# Designing a nanobody against ribosomal protein bL21

Our target is large ribosomal subunit protein bL21 from Actinomycetota.

Target sequence: MYAVIATGGKQVRVAEGQQVHVELLGLEQGASVDFTPVLVVDGDTVLATPTQLAGSKVSGRIVGSAAGPKINGFTYKRRTNQRRRYGHRQHYQVVEITSIAKG

Starting nanobody: QLQLVESGGGLVQAGGSMRLSCAASGSIDNYWVGWHRQAPGKQRELVAAIRDDITYYDDSVKGRFTISRDNTKNTVYLQMNSLKVEDTAVYYCARSDERNIRYYDYWGQGTQVTVSS

Here is the predicted structure of the unmutated complex.
Amino acid sequence: MYAVIATGGKQVRVAEGQQVHVELLGLEQGASVDFTPVLVVDGDTVLATPTQLAGSKVSGRIVGSAAGPKINGFTYKRRTNQRRRYGHRQHYQVVEITSIAKG
Amino acid sequence: QLQLVESGGGLVQAGGSMRLSCAASGSIDNYWVGWHRQAPGKQRELVAAIRDDITYYDDSVKGRFTISRDNTKNTVYLQMNSLKVEDTAVYYCARSDERNIRYYDYWGQGTQVTVSS
Repeated sequence: MYAVIATGGKQVRVAEGQQVHVELLGLEQGASVDFTPVLVVDGDTVLATPTQLAGSKVSGRIVGSAAGPKINGFTYKRRTNQRRRYGHRQHYQVVEITSIAKG
Repeated sequence: QLQLVESGGGLVQAGGSMRLSCAASGSIDNYWVGWHRQAPGKQRELVAAIRDDITYYDDSVKGRFTISRDNTKNTVYLQMNSLKVEDTAVYYCARSDERNIRYYDYWGQGTQVTVSS
């Protein structure tokens, strides 16, 4: 069984036990957070509409943080010693998926 | 200037249910909206928060409270079930200026919730 969640302007496929990167939430390590999925797939069963997804929940726990890839692909020769101020890397929280519940 | 108006508070017996509403006069998209409570003599504490499709609950209310949002009414709800006397507090709705769940800049005036035994 897997679900799709929307985070940081993109959709991410997740399964129980998987770690995913999400935008910084301000939550401490060990805190729990829930996501409302946009899709749940369980074998041949697909939940894709709001009515089908009612009560569905993807639960996770903050397990750490990570630096993401460089966001802008602009030439770094124009970017000077202020790179960290201009977001050369986005920072993310790492969420471990602890459960996926169908509604 | 963002305004937050809480409603739905009142008196309820232990074990009962109540729904609080927080109507916002401005955008709450991509911001945390959090319900906080303050019992007499205690510090204000975050109870539940929602940002878009992401929700958070304090351990003391997990499984009993549900936060939700109605996008068409620009309103955030707190459904409170299985209420206990220790849930008695003034409940405040707040929105963060930042995308940090722990810092809030706009606050409603609060609504009293009283749970009697």

Every structure and binding effect you will meet here is computed rather than measured.

## CDR1, CDR2 and CDR3 at the target surface

We begin with two swaps in the binder, W32Y and I101Y. In CDR1, Trp32 rests on target Leu25. In CDR3, Ile101 hydrogen-bonds to that leucine, backbone to backbone, and lies against target Gly26 and Leu27. The candidate is predicted to bind far less tightly than its parent, the starting design. It has no reliable pose, so we can only suspect that tyrosine fits this nonpolar patch poorly at one or both positions.

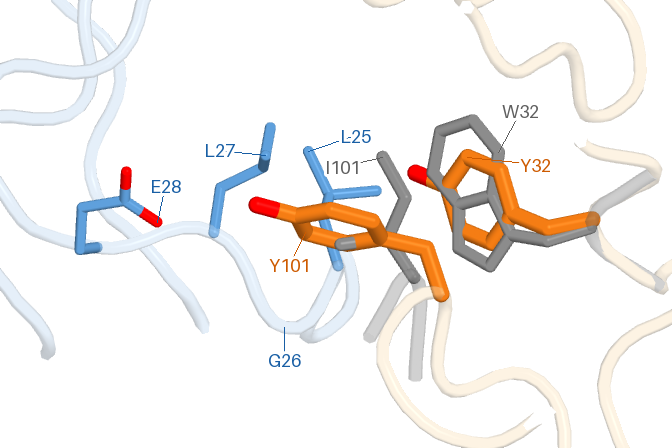
W32Y and I101Y are laid onto the parent's pose, with old side chains gray, new ones orange and target Leu25 through Glu28 blue. In every panel, a dashed line is a polar contact in that particular model; a bond that most other predictions lack is treated as absent in the text.

Now take T55E with R102G. Thr55 in CDR2 pairs its backbone with target Asp34, and Arg102 in CDR3 forms a salt bridge with target Glu28. With these swaps, predicted binding is greatly diminished. The candidate cannot be placed with confidence. Adding an acid while removing a base plausibly suits this acidic surface badly.

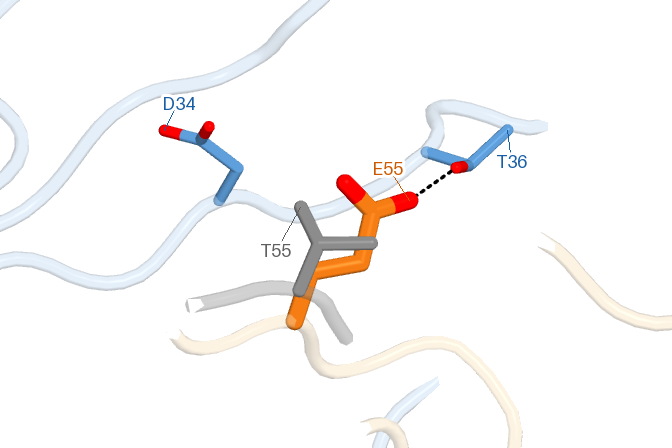
T55E is shown with target Asp34 and Thr36.

What about D53G with R102I? Asp53 in CDR2 leans on target Thr36 and bonds to its backbone, while Arg102 reaches target Glu28. Next to the parent, this candidate is expected to bind worse. Its pose is uncertain, so contacts cannot tell us why.

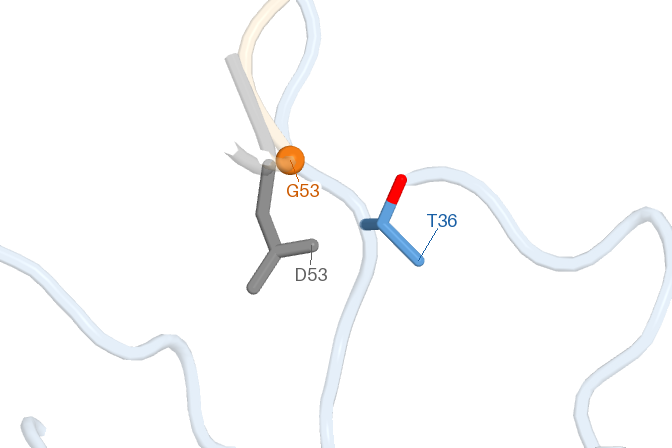
D53G appears beside target Thr36.

Y56D and R102K replace a CDR2 ring lying on target Leu27 and the arginine paired with target Glu28. Together they severely impair modelled binding. Again we have no dependable pose, though a charged aspartate seems a poor neighbour for leucine.

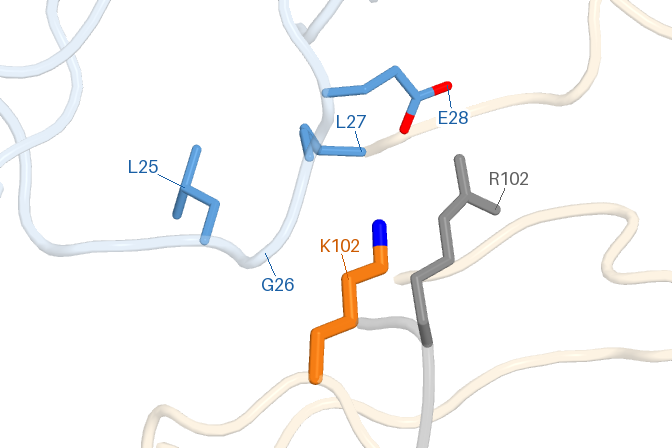
R102K is overlaid on the parent's pose near target Leu25 through Glu28.

Next come Y57E and R102W. Tyr57 in CDR2 only grazes target Asp34, and Arg102 has its bridge to target Glu28. The predicted complex is much weaker than the parent's. No trustworthy arrangement emerges, but the shift toward negative charge may be unwelcome near those acids.

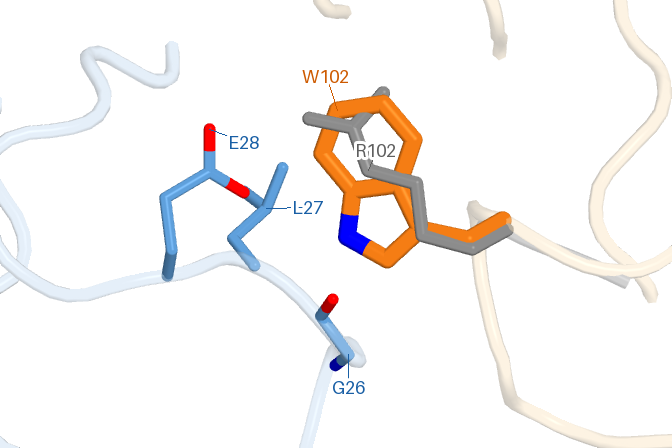
R102W is superimposed on the parent's pose beside target Gly26, Leu27 and Glu28.

## CDR2 along the target strand

Consider D53L with Y57L. The binder's Asp53 sits against target Thr36, and its Tyr57 brushes target Asp34. This candidate is predicted to bind far better, and it becomes the parent. Leu53 keeps the backbone bond and the contact with target Thr36, while Leu57 makes no lasting contact. Leucine may suit the threonine's methyl group better than a carboxylate, which is costly to pull out of water, but we cannot separate the two swaps.

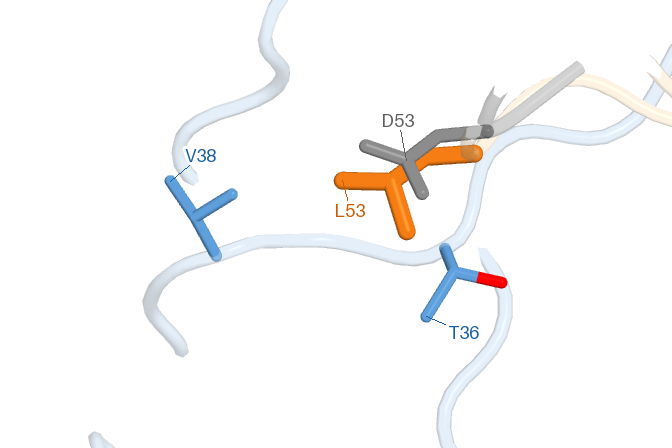
D53L is shown with target Thr36 and Val38.

On this parent we try I54Y and T55L. In CDR2, Ile54 nestles against target Phe35, and Thr55 pairs with the backbone of target Asp34. The swaps impair predicted binding. Yet Tyr54 hydrogen-bonds to target Thr7 and Glu23 and touches target Leu25 and Phe35, and Leu55 keeps the backbone bond. Added contacts need not mean a better design; perhaps burying the tyrosine's hydroxyl costs more than it returns.

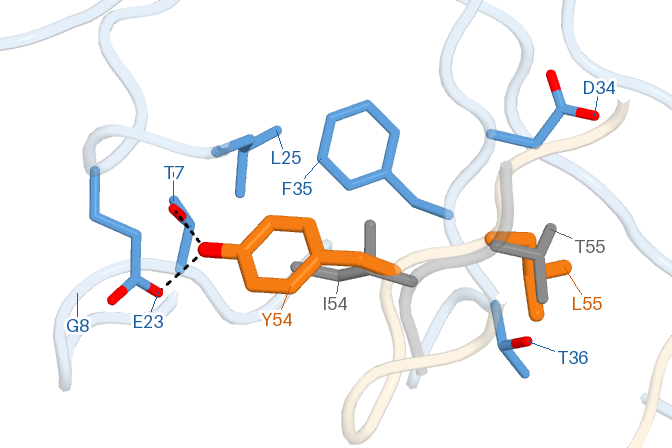
I54Y and T55L appear among target Thr7, Glu23, Leu25, Asp34 and Phe35.

I54K and R102N change the binder's contacts with target Phe35 and Glu28, respectively. Here computed binding is sharply diminished. There is no convincing pose to inspect, but a charged lysine is probably ill suited to the oily site by that phenylalanine.

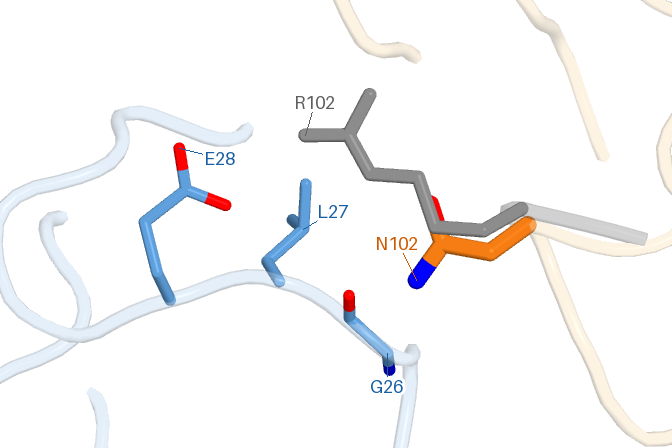
R102N is laid onto the parent's pose near target Gly26, Leu27 and Glu28.

## Around target Glu23

We move within CDR3 to R99N and N100T. Arg99 forms a salt bridge with target Glu23, and Asn100 skims target Leu25 and Gly26. The modelled complex holds less tightly than the parent's. Asn99 now hydrogen-bonds to the backbone of target Leu24, while Thr100 stays marginal. The new bond probably fails to repay the lost charge pairing.

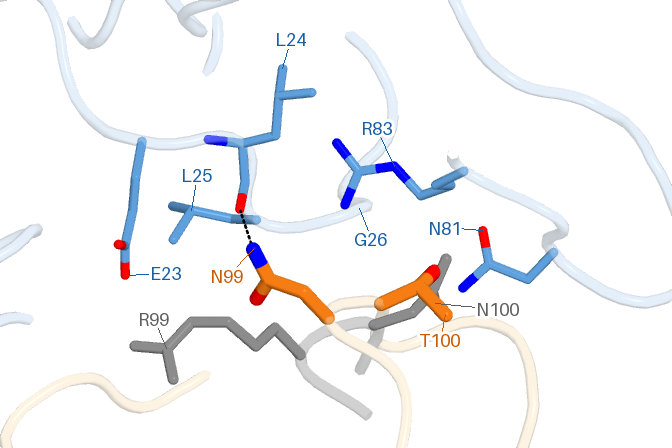
R99N and N100T are shown with target Glu23 through Gly26.

Arg51 in CDR2 also pairs with target Glu23. R51F replaces it, and I54L alters the side chain on target Phe35. Beside the parent, this candidate is predicted to bind far worse. Phe51 finds no stable partner, whereas Leu54 touches target Val33 and Phe35. The missing salt bridge is the likelier cause, although leucine's shape could contribute.

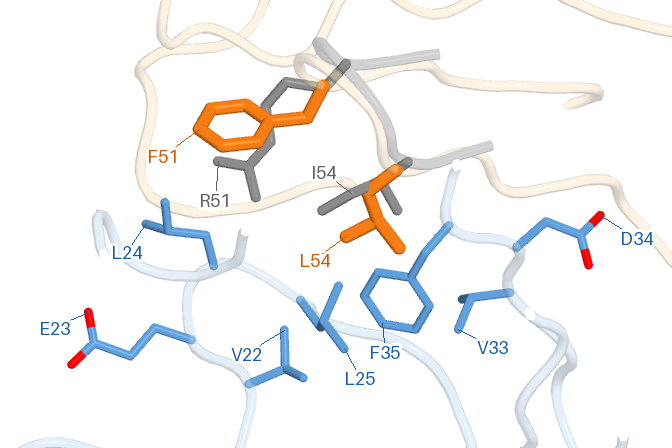
R51F and I54L appear with target Glu23, Leu25, Val33 and Phe35.

## Between target Thr36 and Leu27

Now T55H and Y56L: the binder's Thr55 pairs with the backbone of target Asp34, and its Tyr56 covers target Leu27. These swaps strongly impair computed binding. His55 keeps the pairing, hydrogen-bonds to target Thr36 and touches target Lys57, and Leu56 still meets target Leu27. The binder's Trp32 even gains a bond to the backbone of target Leu25. But in CDR3, Arg99 loses its salt bridge, and Ile101 loses its backbone bond and its contact with target Gly26. Gains in CDR2 seem to come at CDR3's expense.

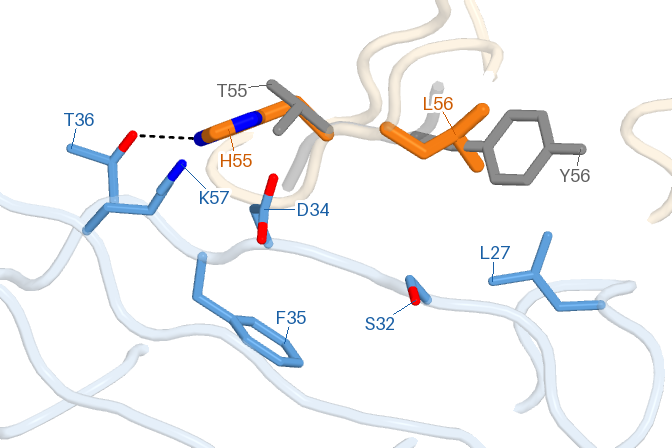
T55H and Y56L are shown with target Leu27, Asp34, Thr36 and Lys57.

L53T and R102K exchange the leucine on target Thr36 and the arginine bridging to target Glu28. The complex is predicted to be looser than the parent's. Thr53 retains the backbone bond and the packing, but Lys102 only just reaches target Gly26 and Glu28. Either that weaker contact or the smaller, more polar threonine could be responsible.

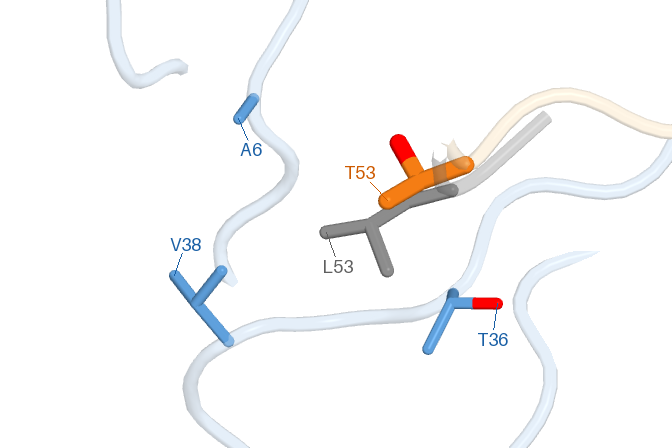
L53T appears with target Ala6, Thr36 and Val38.

Then we have R51M and L53V, at the binder's salt bridge to target Glu23 and its contact with target Thr36. Expected binding is greatly reduced. Val53 preserves the leucine's contacts, while Met51 merely brushes target Leu25. Losing Arg51 again looks costly, though it is never swapped alone.

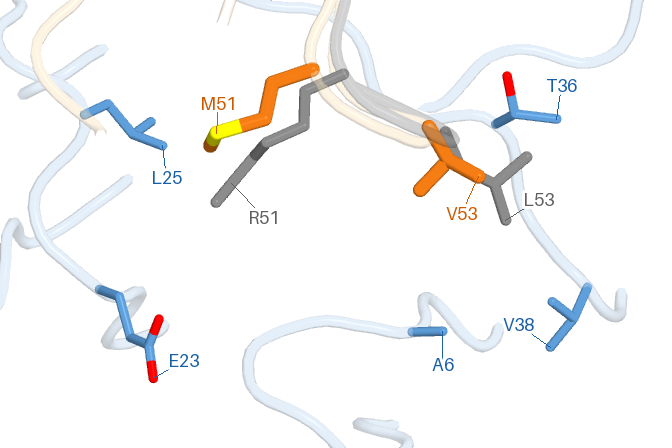
R51M and L53V are shown with target Glu23, Leu25, Thr36 and Val38.

## The target's Leu24 to Leu27 loop and its neighbours

Take Y56H with N100D. The binder's Tyr56 lies on target Leu27, and its Asn100 lightly touches target Leu25 and Gly26. Compared with the parent, this candidate is predicted to bind better, so we carry both swaps forward. His56 stays on target Leu27 and adds a hydrogen bond to the backbone of target Ser32, while Asp100 remains peripheral. That bond may explain the gain, but neither swap is isolated. Notice that the binder's Arg102 loses its salt bridge to target Glu28, so that bridge appears dispensable here.

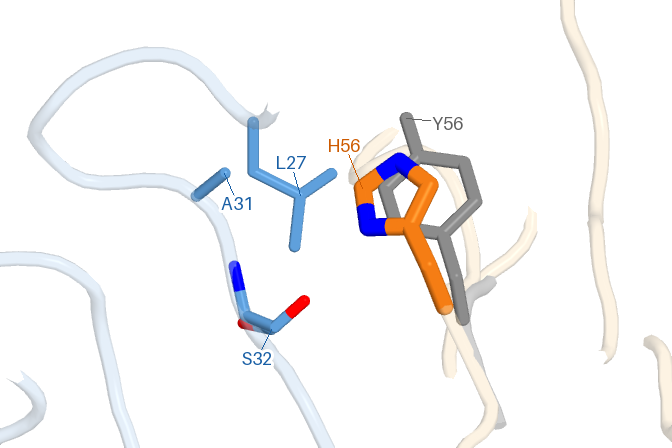
Y56H appears with target Leu27, Ala31 and Ser32.

R99S and I101M both fall in CDR3. Arg99 pairs with target Glu23, while Ile101 bonds to the backbone of target Leu25 and lies along target Leu25, Gly26 and Leu27. Introduced into the new parent, they impair predicted binding. Ser99 touches target Glu23 and bonds to the backbone of target Leu24, and Met101 keeps its backbone bond but leaves target Gly26. The lost charge and a looser fit are both plausible causes.

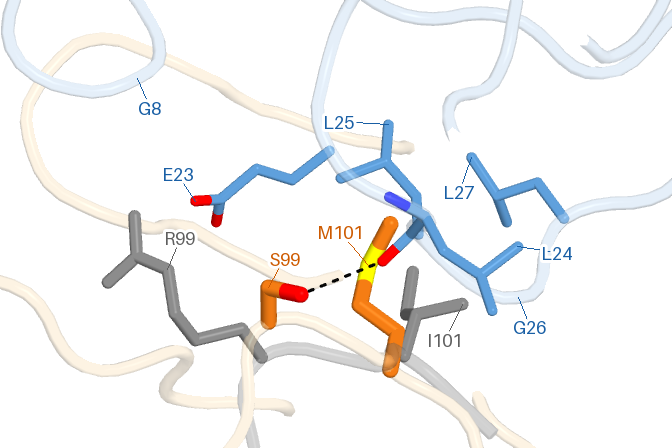
R99S and I101M are shown with target Glu23 through Leu27.

With L53G and I101G, we remove the binder side chains resting on target Thr36 and on the target's Leu25 loop. Modelled binding drops steeply. The pose shifts: Gly53 still hydrogen-bonds to target Thr36, but Gly101 loses its backbone bond and hardly reaches target Gly26. These side chains probably supply packing and help hold their backbones in place.

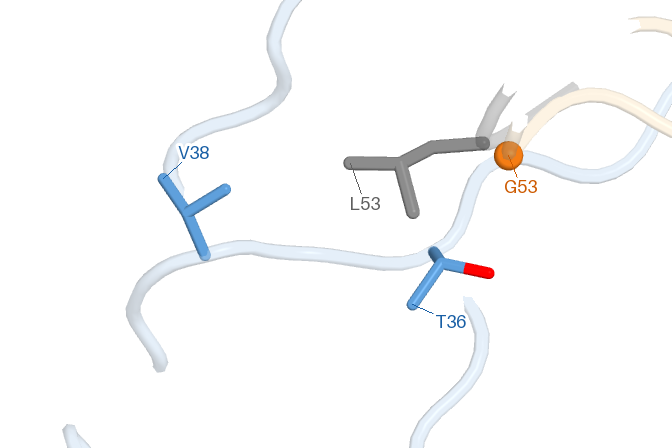
L53G appears beside target Thr36 and Val38.

I54T and R99L replace the isoleucine against target Leu25 and Phe35 and the arginine paired with target Glu23. The predicted complex is far less tight than the parent's. Thr54 keeps only target Phe35, and Leu99 just skims target Glu23, Leu24 and Leu25. We are likely paying for both reduced nonpolar contact and a lost salt bridge.

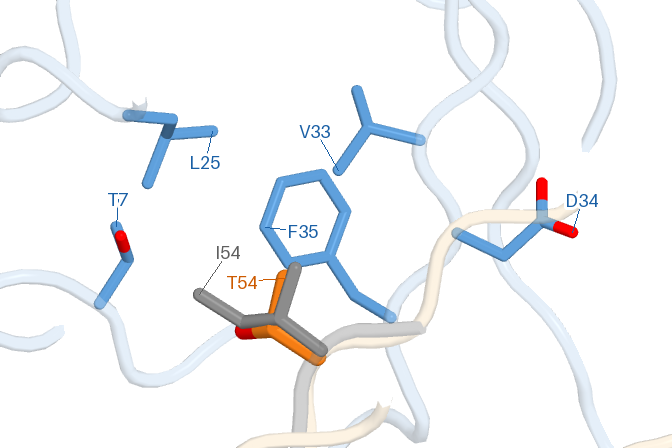
I54T is shown with target Thr7, Leu25, Val33, Asp34 and Phe35.

## The whole interface

The best design carries D53L, Y56H, Y57L and N100D. It is predicted to bind far better than the start, and its interface is modelled with confidence.

Final nanobody: QLQLVESGGGLVQAGGSMRLSCAASGSIDNYWVGWHRQAPGKQRELVAAIRDLITHLDDSVKGRFTISRDNTKNTVYLQMNSLKVEDTAVYYCARSDERDIRYYDYWGQGTQVTVSS

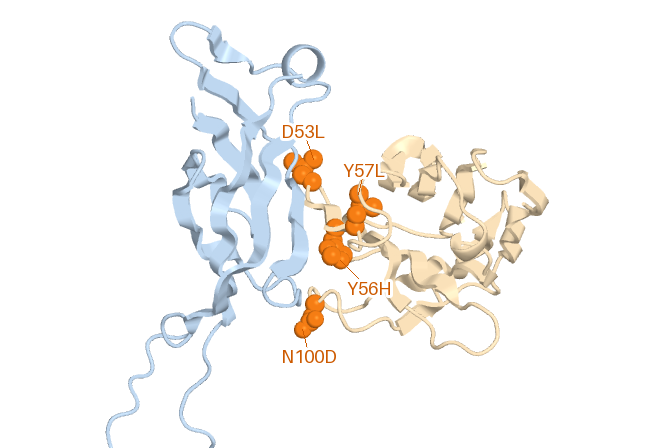
The final complex shows the target in pale blue and the binder in pale orange, with side chains that differ from the start as orange spheres.

So what does this target want? Every candidate combines two swaps, so our preferences for single positions are inferences.

First, the predictions favor backbone pairing supported by nonpolar side chains. The binder's Leu53 and Thr55 pair with target Thr36 and Asp34, and its Ile101 pairs with target Leu25. At binder position 53, designs with leucine fare better than those with aspartate, threonine, valine or glycine. The binder's Trp32, Ile54 and Ile101 cover the patch formed by target Leu25, Leu27 and Phe35.

Second, they favor arginines at binder positions 51 and 99, both facing target Glu23. Position 56 seems to suit a ring that can lie on target Leu27 and hydrogen-bond to target Ser32, which the framework's Lys62 also engages. Keeping the binder's Arg102, now against target Gly26, is the cautious choice, since every candidate replacing it is predicted to lose ground.

Finally, the predictions argue against neutral replacements for those arginines, glycine at binder positions 53 and 101, polar or charged residues at 54, and acids at 55 through 57. They also warn against gaining contacts in CDR2 at the cost of those in CDR3.